The target is the beta-ketoacyl synthase-like N-terminal domain-containing protein from Actinokineospora.

Target sequence: MTTTTDTALSVVDLSTVDGLTVLAEARFPGTDPSRQPAPLPGFVSSSFAPLIAQAADDCLRQVHGEAPAPADRGDRTAVVVVSVRGDLGTATAVASAIEAGKRMPPILFFQSVANSAAGRVAVTWGLRGPVVCTSPVGDPLADALAVADLLVVDEAADEVLVVLVEQGAEQATALLLGHRVPTTE

Starting binder sequence: MDELRDQMKIFKESQKQNKGNYISKPEFNKNKKKFKAILSSYDDEDDEEYIALKELYELFNNFKVR

The predicted pose of the binder on its target:
Amino acid sequence: MTTTTDTALSVVDLSTVDGLTVLAEARFPGTDPSRQPAPLPGFVSSSFAPLIAQAADDCLRQVHGEAPAPADRGDRTAVVVVSVRGDLGTATAVASAIEAGKRMPPILFFQSVANSAAGRVAVTWGLRGPVVCTSPVGDPLADALAVADLLVVDEAADEVLVVLVEQGAEQATALLLGHRVPTTE
Amino acid sequence: MDELRDQMKIFKESQKQNKGNYISKPEFNKNKKKFKAILSSYDDEDDEEYIALKELYELFNNFKVR
Repeated sequence: MTTTTDTALSVVDLSTVDGLTVLAEARFPGTDPSRQPAPLPGFVSSSFAPLIAQAADDCLRQVHGEAPAPADRGDRTAVVVVSVRGDLGTATAVASAIEAGKRMPPILFFQSVANSAAGRVAVTWGLRGPVVCTSPVGDPLADALAVADLLVVDEAADEVLVVLVEQGAEQATALLLGHRVPTTE
Repeated sequence: MDELRDQMKIFKESQKQNKGNYISKPEFNKNKKKFKAILSSYDDEDDEEYIALKELYELFNNFKVR
């Protein structure tokens, strides 16, 4: 079904995303395929972290306005970043430096740590829950939702910011997920 | 250097403020090998880059491994 309420259909049904409420969704680049993510200070040579940060900002701005989130929500918000291929740009830059006979630049090494971009988002927005980064072999959305559900069930977080990022496609999607919807039965 | 210092500051802040930073065991082991290799490429312990990487390695060991 692809008619009339495009926004409602492009956002997973609020009551049926593995029982978690979808509080907000942002897709980068969205409707403008020429849109570029804003540069991210401290991150170089790769659009991976800029993509994550832009999608996260677009999503969280809908709910919280300007950073940081209110403490009562941010203190209980986790960050989950999922990418199948990871930071290809940093890997390419590392390979180029090695081919040129150079020592690996420390900044590129630091960027290769999986949590760098996720940590940046957490600090910017005051999100104090767990930070998790994964590279699934299967469906990245299914993996992200399973991690988010575990964090909520374990009471490690009340809300989860999920970012699905694939630098090869220059795309990122952020979802802010809330509490489970109780079964009325 | 300025970008490295900026990223290090953010990483330290996340390590302090977040309830945990999680990494898989294969990724932890892979990154540990990378740390050993890059640190061994320095021959001057007063090098600012070496000092920063050594500190990052200590913080890296605080990751929760799954």

All structures and binding effects described here are computed predictions, not experimental measurements.

## Trial 1

Q7E+Y22A is predicted to be damaging relative to the parent (the best design so far, here the starting binder), and is dropped. In binder helix 1, E7 gains a salt bridge to target R120 but loses the hydrogen bonds to G42 and Q111 and the contact with F43. On the binder's strand, A22 retains backbone pairing with the target but gives up the tyrosine's contact with target P130. Either edit could be responsible.

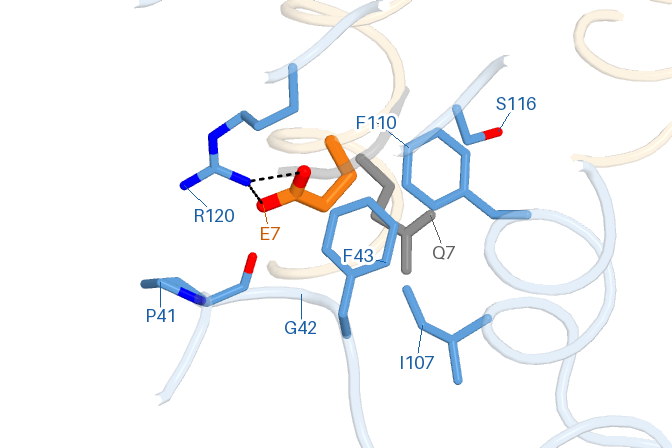
Q7E near target G42, F110 and R120, with the old side chain in gray, the new one in orange and target residues in blue. Each close-up shows one of several predicted models, with close polar atoms joined by dashes; only those that persist from model to model count as bonds in the text.

## Trial 2

With N18P, predicted affinity falls sharply, and the edit is rejected. Binder N18, in the loop after helix 1, hydrogen-bonds to the backbone of target L127 and G129 and rests against R128 and V131. The variant cannot be placed reliably on the target. Proline donates no hydrogen bonds and restricts the backbone, so it probably disrupts the loop leading into the paired strand.

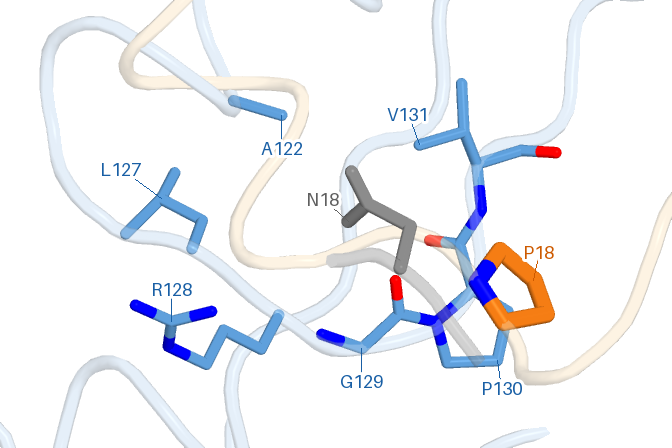
N18P, overlaid on the parent's pose, near target L127, R128, G129 and V131.

## Trial 3

Q7L is predicted to be tolerated, with no clear gain, so the parent stands. Leucine preserves the binder's contacts with target G42, F43, I107 and F110 while losing the hydrogen bonds to G42 and Q111. Those bonds appear dispensable in this largely nonpolar setting.

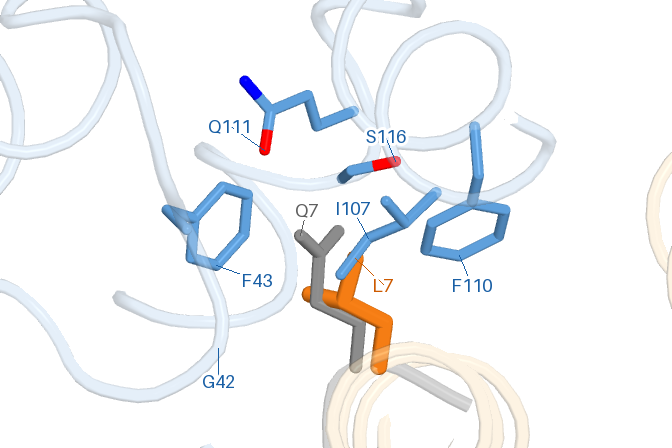
Q7L near target G42, F43, I107, F110 and Q111.

## Trial 4

L56W is expected to enhance affinity greatly, and the variant becomes the parent. In binder helix 3, leucine lies against target F109 and F110. Tryptophan keeps the F110 contact, reaches V113 and hydrogen-bonds to the F109 backbone. Its broad ring probably covers this hydrophobic surface more fully. Elsewhere, binder Q7 exchanges its hydrogen bond to target G42 for one to R120, and binder E3 bonds to G42 instead.

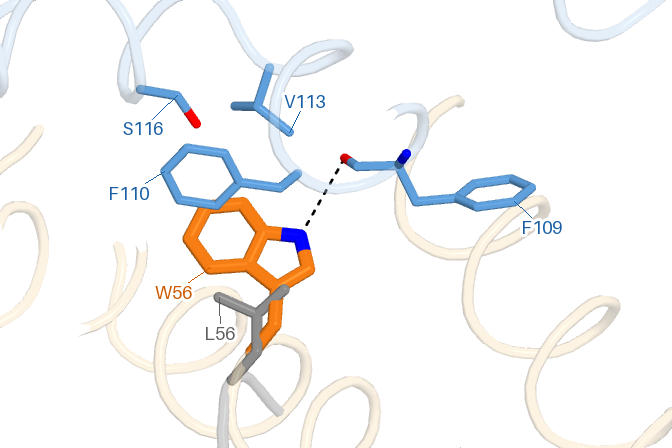
L56W near target F109, F110 and V113.

## Trial 5

K30R leaves predicted affinity essentially unchanged and is not adopted. At this position in binder helix 2, neither lysine nor arginine makes a persistent contact with the target, and the edit conserves the positive charge.

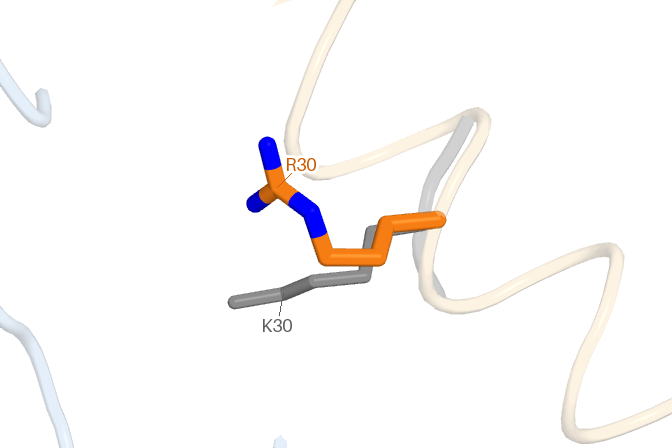
K30R, with no target residue close enough to be drawn.

## Trial 6

E3Q+W56V is expected to reduce affinity substantially, and the parent is retained. Q3, near the start of binder helix 1, still touches target G42 but no longer hydrogen-bonds to it. Binder V56 contacts only target F110, losing V113 and the bond to F109. Given trial 4, removal of the large ring is the likelier cause, although the edits are not separated.

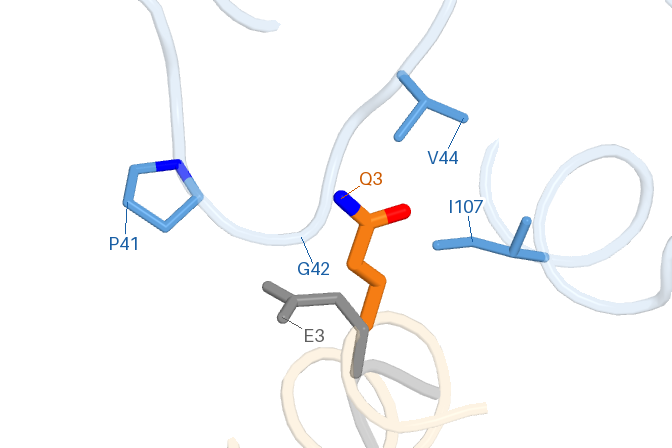
E3Q near target P41, G42, V44 and I107.

## Trial 7

Q7G+N21Q+F63I is predicted to be advantageous, and all three edits are carried forward. Binder G7 loses the hydrogen bonds to target P41 and R120 and only grazes F110. On the binder's strand, Q21 preserves the hydrogen bond to target N115 and the contact with V131. Near the binder's C terminus, I63 stays against target N115 but leaves V113.

The edited residues mostly shed contacts, although binder S24 now meets target T134. The contacts do not readily explain the gain, and no single edit can be credited.

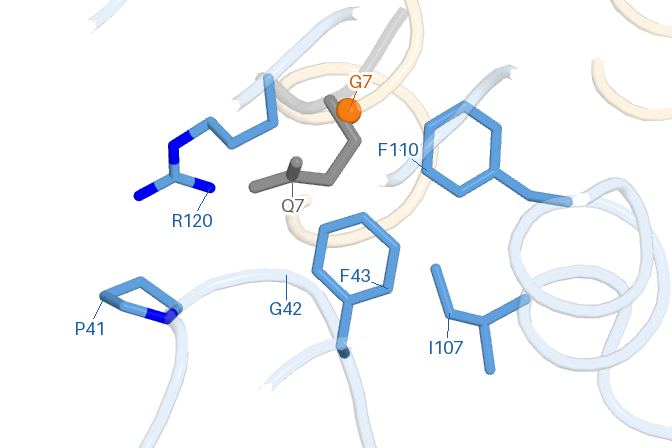
Q7G near target P41, G42, F110 and R120.

## Trial 8

E49Q is predicted to be neutral and is not kept. Removing the charge at this position in binder helix 3 abolishes the salt bridge to target R103, while the contact with P106 persists. The ion pair seems to contribute little, perhaps because water competes for both charges.

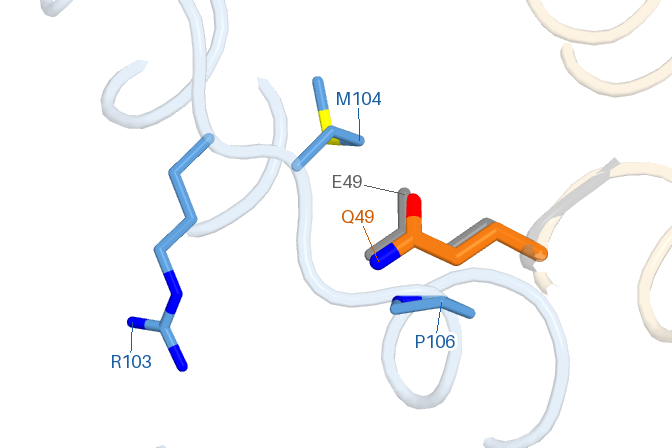
E49Q near target R103, M104 and P106.

## Trial 9

For E13A+I38V+I63A, predicted affinity falls steeply, so the parent stands. Each edit shortens a binder side chain. A13 in helix 1 scarcely reaches target V123, V38 in helix 2 still meets F109, and A63 loses steady contact with N115. Binder S24 also loses its backbone pairing with target C133 and its contact with T134. Thinner packing and a loosened strand end may both matter, but the cost cannot be assigned to one edit.

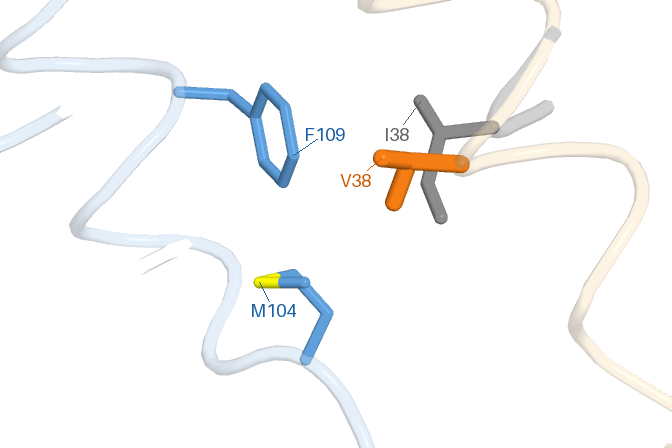
I38V near target M104 and F109.

## Trial 10

L4I+W56V is predicted to be severely damaging and is discarded. In binder helix 1, I4 keeps leucine's contact with target P106 but loses F110. Binder V56 touches target F109 and F110, yet again lacks the reach to V113 and the backbone hydrogen bond. This echoes trial 6 and points to the loss of tryptophan, though L4I may add to the cost.

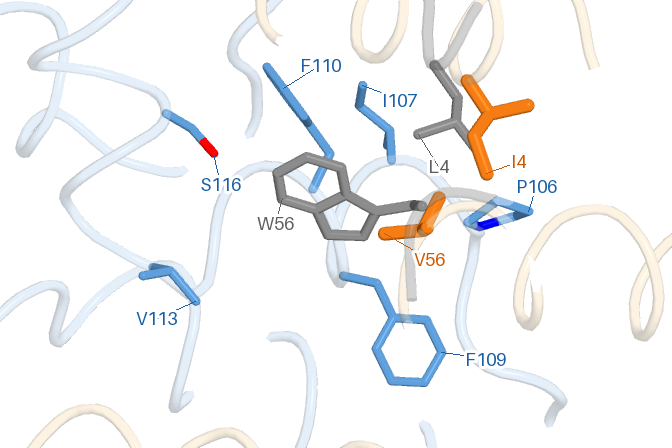
L4I+W56V near target P106, F109, F110 and V113.

## Trial 11

E49K+L53A is expected to make little difference to affinity, and neither edit is retained. In binder helix 3, K49 gives up the salt bridge to target R103, and A53 loses P106 while still touching F109. Other binder residues may compensate: D43 pairs with target R103, Y42 hydrogen-bonds to the M104 backbone, and I38 contacts M104. As in trial 8, an acid at position 49 appears unnecessary.

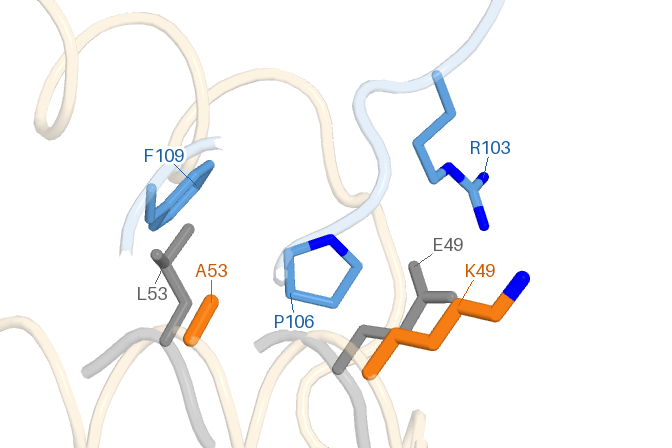
E49K+L53A near target R103, P106 and F109.

## Trial 12

S14A+E27D+I38M is predicted to be tolerated without benefit, leaving the parent in place. A14 in binder helix 1 sits against target G119, as serine does. In binder helix 2, the shorter D27 keeps the hydrogen bond to target S135 but loses the packing against it, while M38 adds M104 to its F109 contact. Binder S24 and N31 lose their interactions with target T134 and S112, respectively, so gains and losses may cancel.

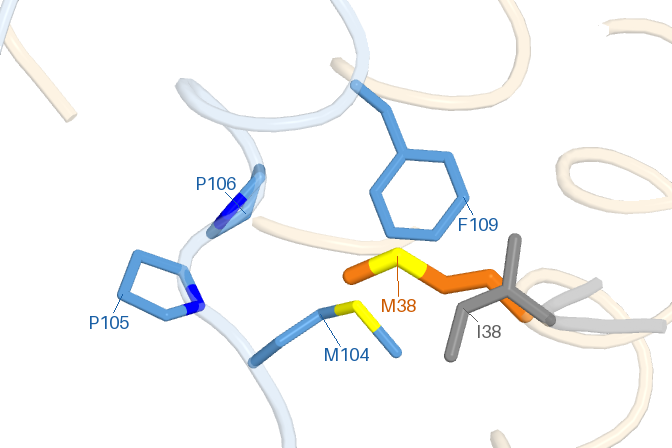
I38M near target M104 and F109.

## Trial 13

F11H+E13K+E27W is expected to reduce affinity markedly and is rejected. In the parent, binder F11, E13 and E27 contact target N115, V123 and S135, respectively. The variant yields no dependable binding mode, so its contacts cannot be interpreted. A more polar ring at 11, a reversed charge at 13 or added bulk at 27 could each be at fault.

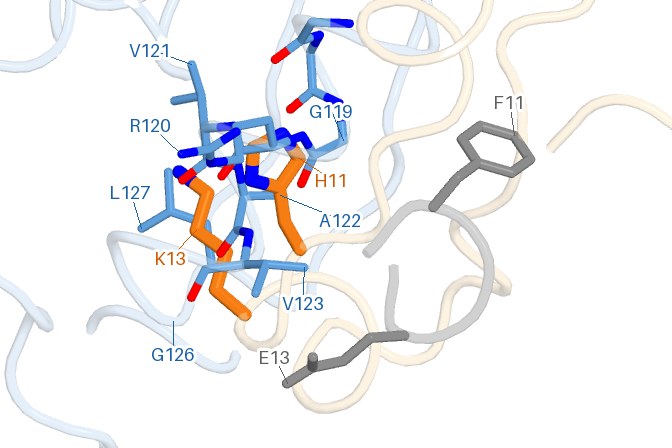
F11H+E13K, overlaid on the parent's pose, near target G119, R120 and V123.

## Trial 14

Under F11H+N18S, predicted affinity falls far below the parent's, and both edits are dropped. Binder H11 contacts target F110 instead of N115. The shorter binder S18 loses the hydrogen bonds to target L127 and G129 and only brushes R128, G129 and V131. Trial 2 supports a need for asparagine here, but F11H is shared with trial 13 and may also contribute.

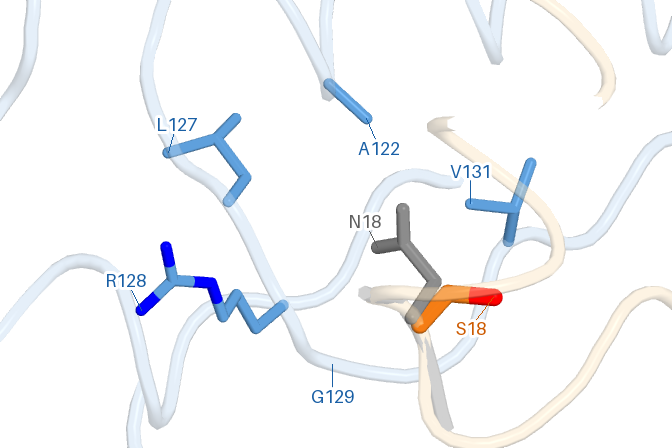
N18S near target L127, R128, G129 and V131.

## Trial 15

Q17E+K34I is expected to enhance affinity, and this variant becomes the parent. At the end of binder helix 1, E17 trades hydrogen bonds to the backbone of target A122 and L127 for a salt bridge to R128. In binder helix 2, I34 keeps the contact with target F109 and adds S112, placing a nonpolar side chain beside the aromatic ring. Either edit could supply the gain.

Binder K30 now hydrogen-bonds to target V84 and S135, while binder E27, N31 and W56 lose their bonds to S135, S112 and F109, respectively. The value of W56 may therefore lie mainly in its packing.

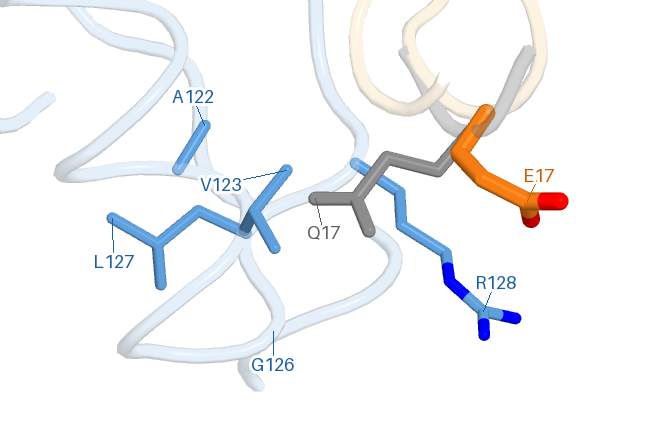
Q17E near target A122, V123, L127 and R128.

## Trial 16

F11M+E13K+K30R produces no clear change in predicted affinity and is not adopted. Binder M11 and K13 maintain the contacts with target N115 and V123. Binder R30 keeps the hydrogen bonds to target V84 and S135 and also touches R85, while binder M8 loses target F110. Tolerance of E13K in this combination suggests that F11H or E27W is the greater problem in trial 13.

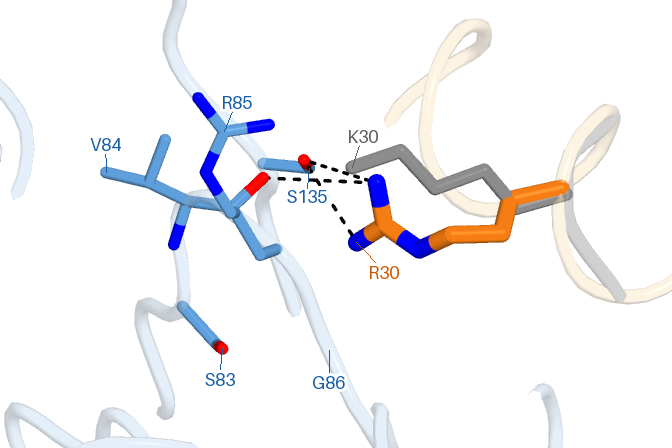
K30R near target V84, R85 and S135.

## Final design

The best design is the trial 15 variant, which carries Q7G+Q17E+N21Q+K34I+L56W+F63I. Its predicted affinity is far above that of the starting binder, and its interface is modelled with confidence.

Final binder sequence: MDELRDGMKIFKESQKENKGQYISKPEFNKNKKIFKAILSSYDDEDDEEYIALKEWYELFNNIKVR

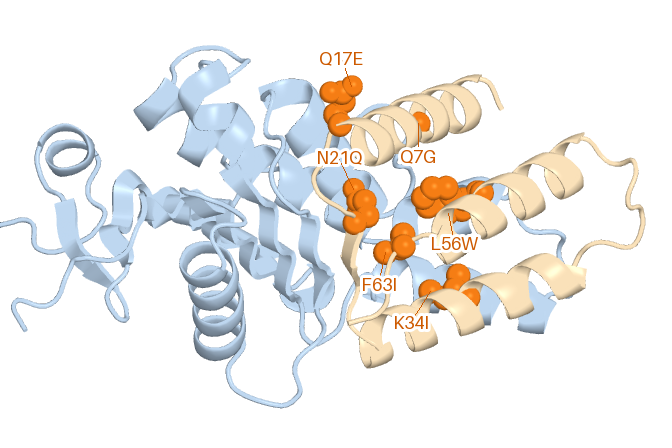
The final complex, with the target in pale blue, the binder in pale orange and the side chains that differ from the start as orange spheres.

## What the predictions favor

The predictions favor broad nonpolar coverage of target P106, F109, F110 and V113. Tryptophan at binder position 56 is the best-supported choice, surrounded by L4, M8, I34, F35, I38, L53, Y57 and F60. They also favor keeping binder N18 bonded to the target's L127–G129 loop, with binder residues 19–24 pairing by backbone along target R128–C133.

Glutamate at binder 17 facing target R128, isoleucine at 34 beside F109, and glutamine at 21 and isoleucine at 63 near N115 all belong to favorable combinations, though none is tested alone. Binder position 11 appears to suit a nonpolar phenylalanine or methionine. Position 7 does not seem to need a polar side chain, nor 49 an acid, and 30 accepts lysine or arginine.

Proline at binder 18 is the clearest edit to avoid. Valine at 56, histidine at 11, serine at 18, tryptophan at 27, Q7E with Y22A, and joint shortening of 13, 38 and 63 are also disfavored, though only on the evidence of combined edits.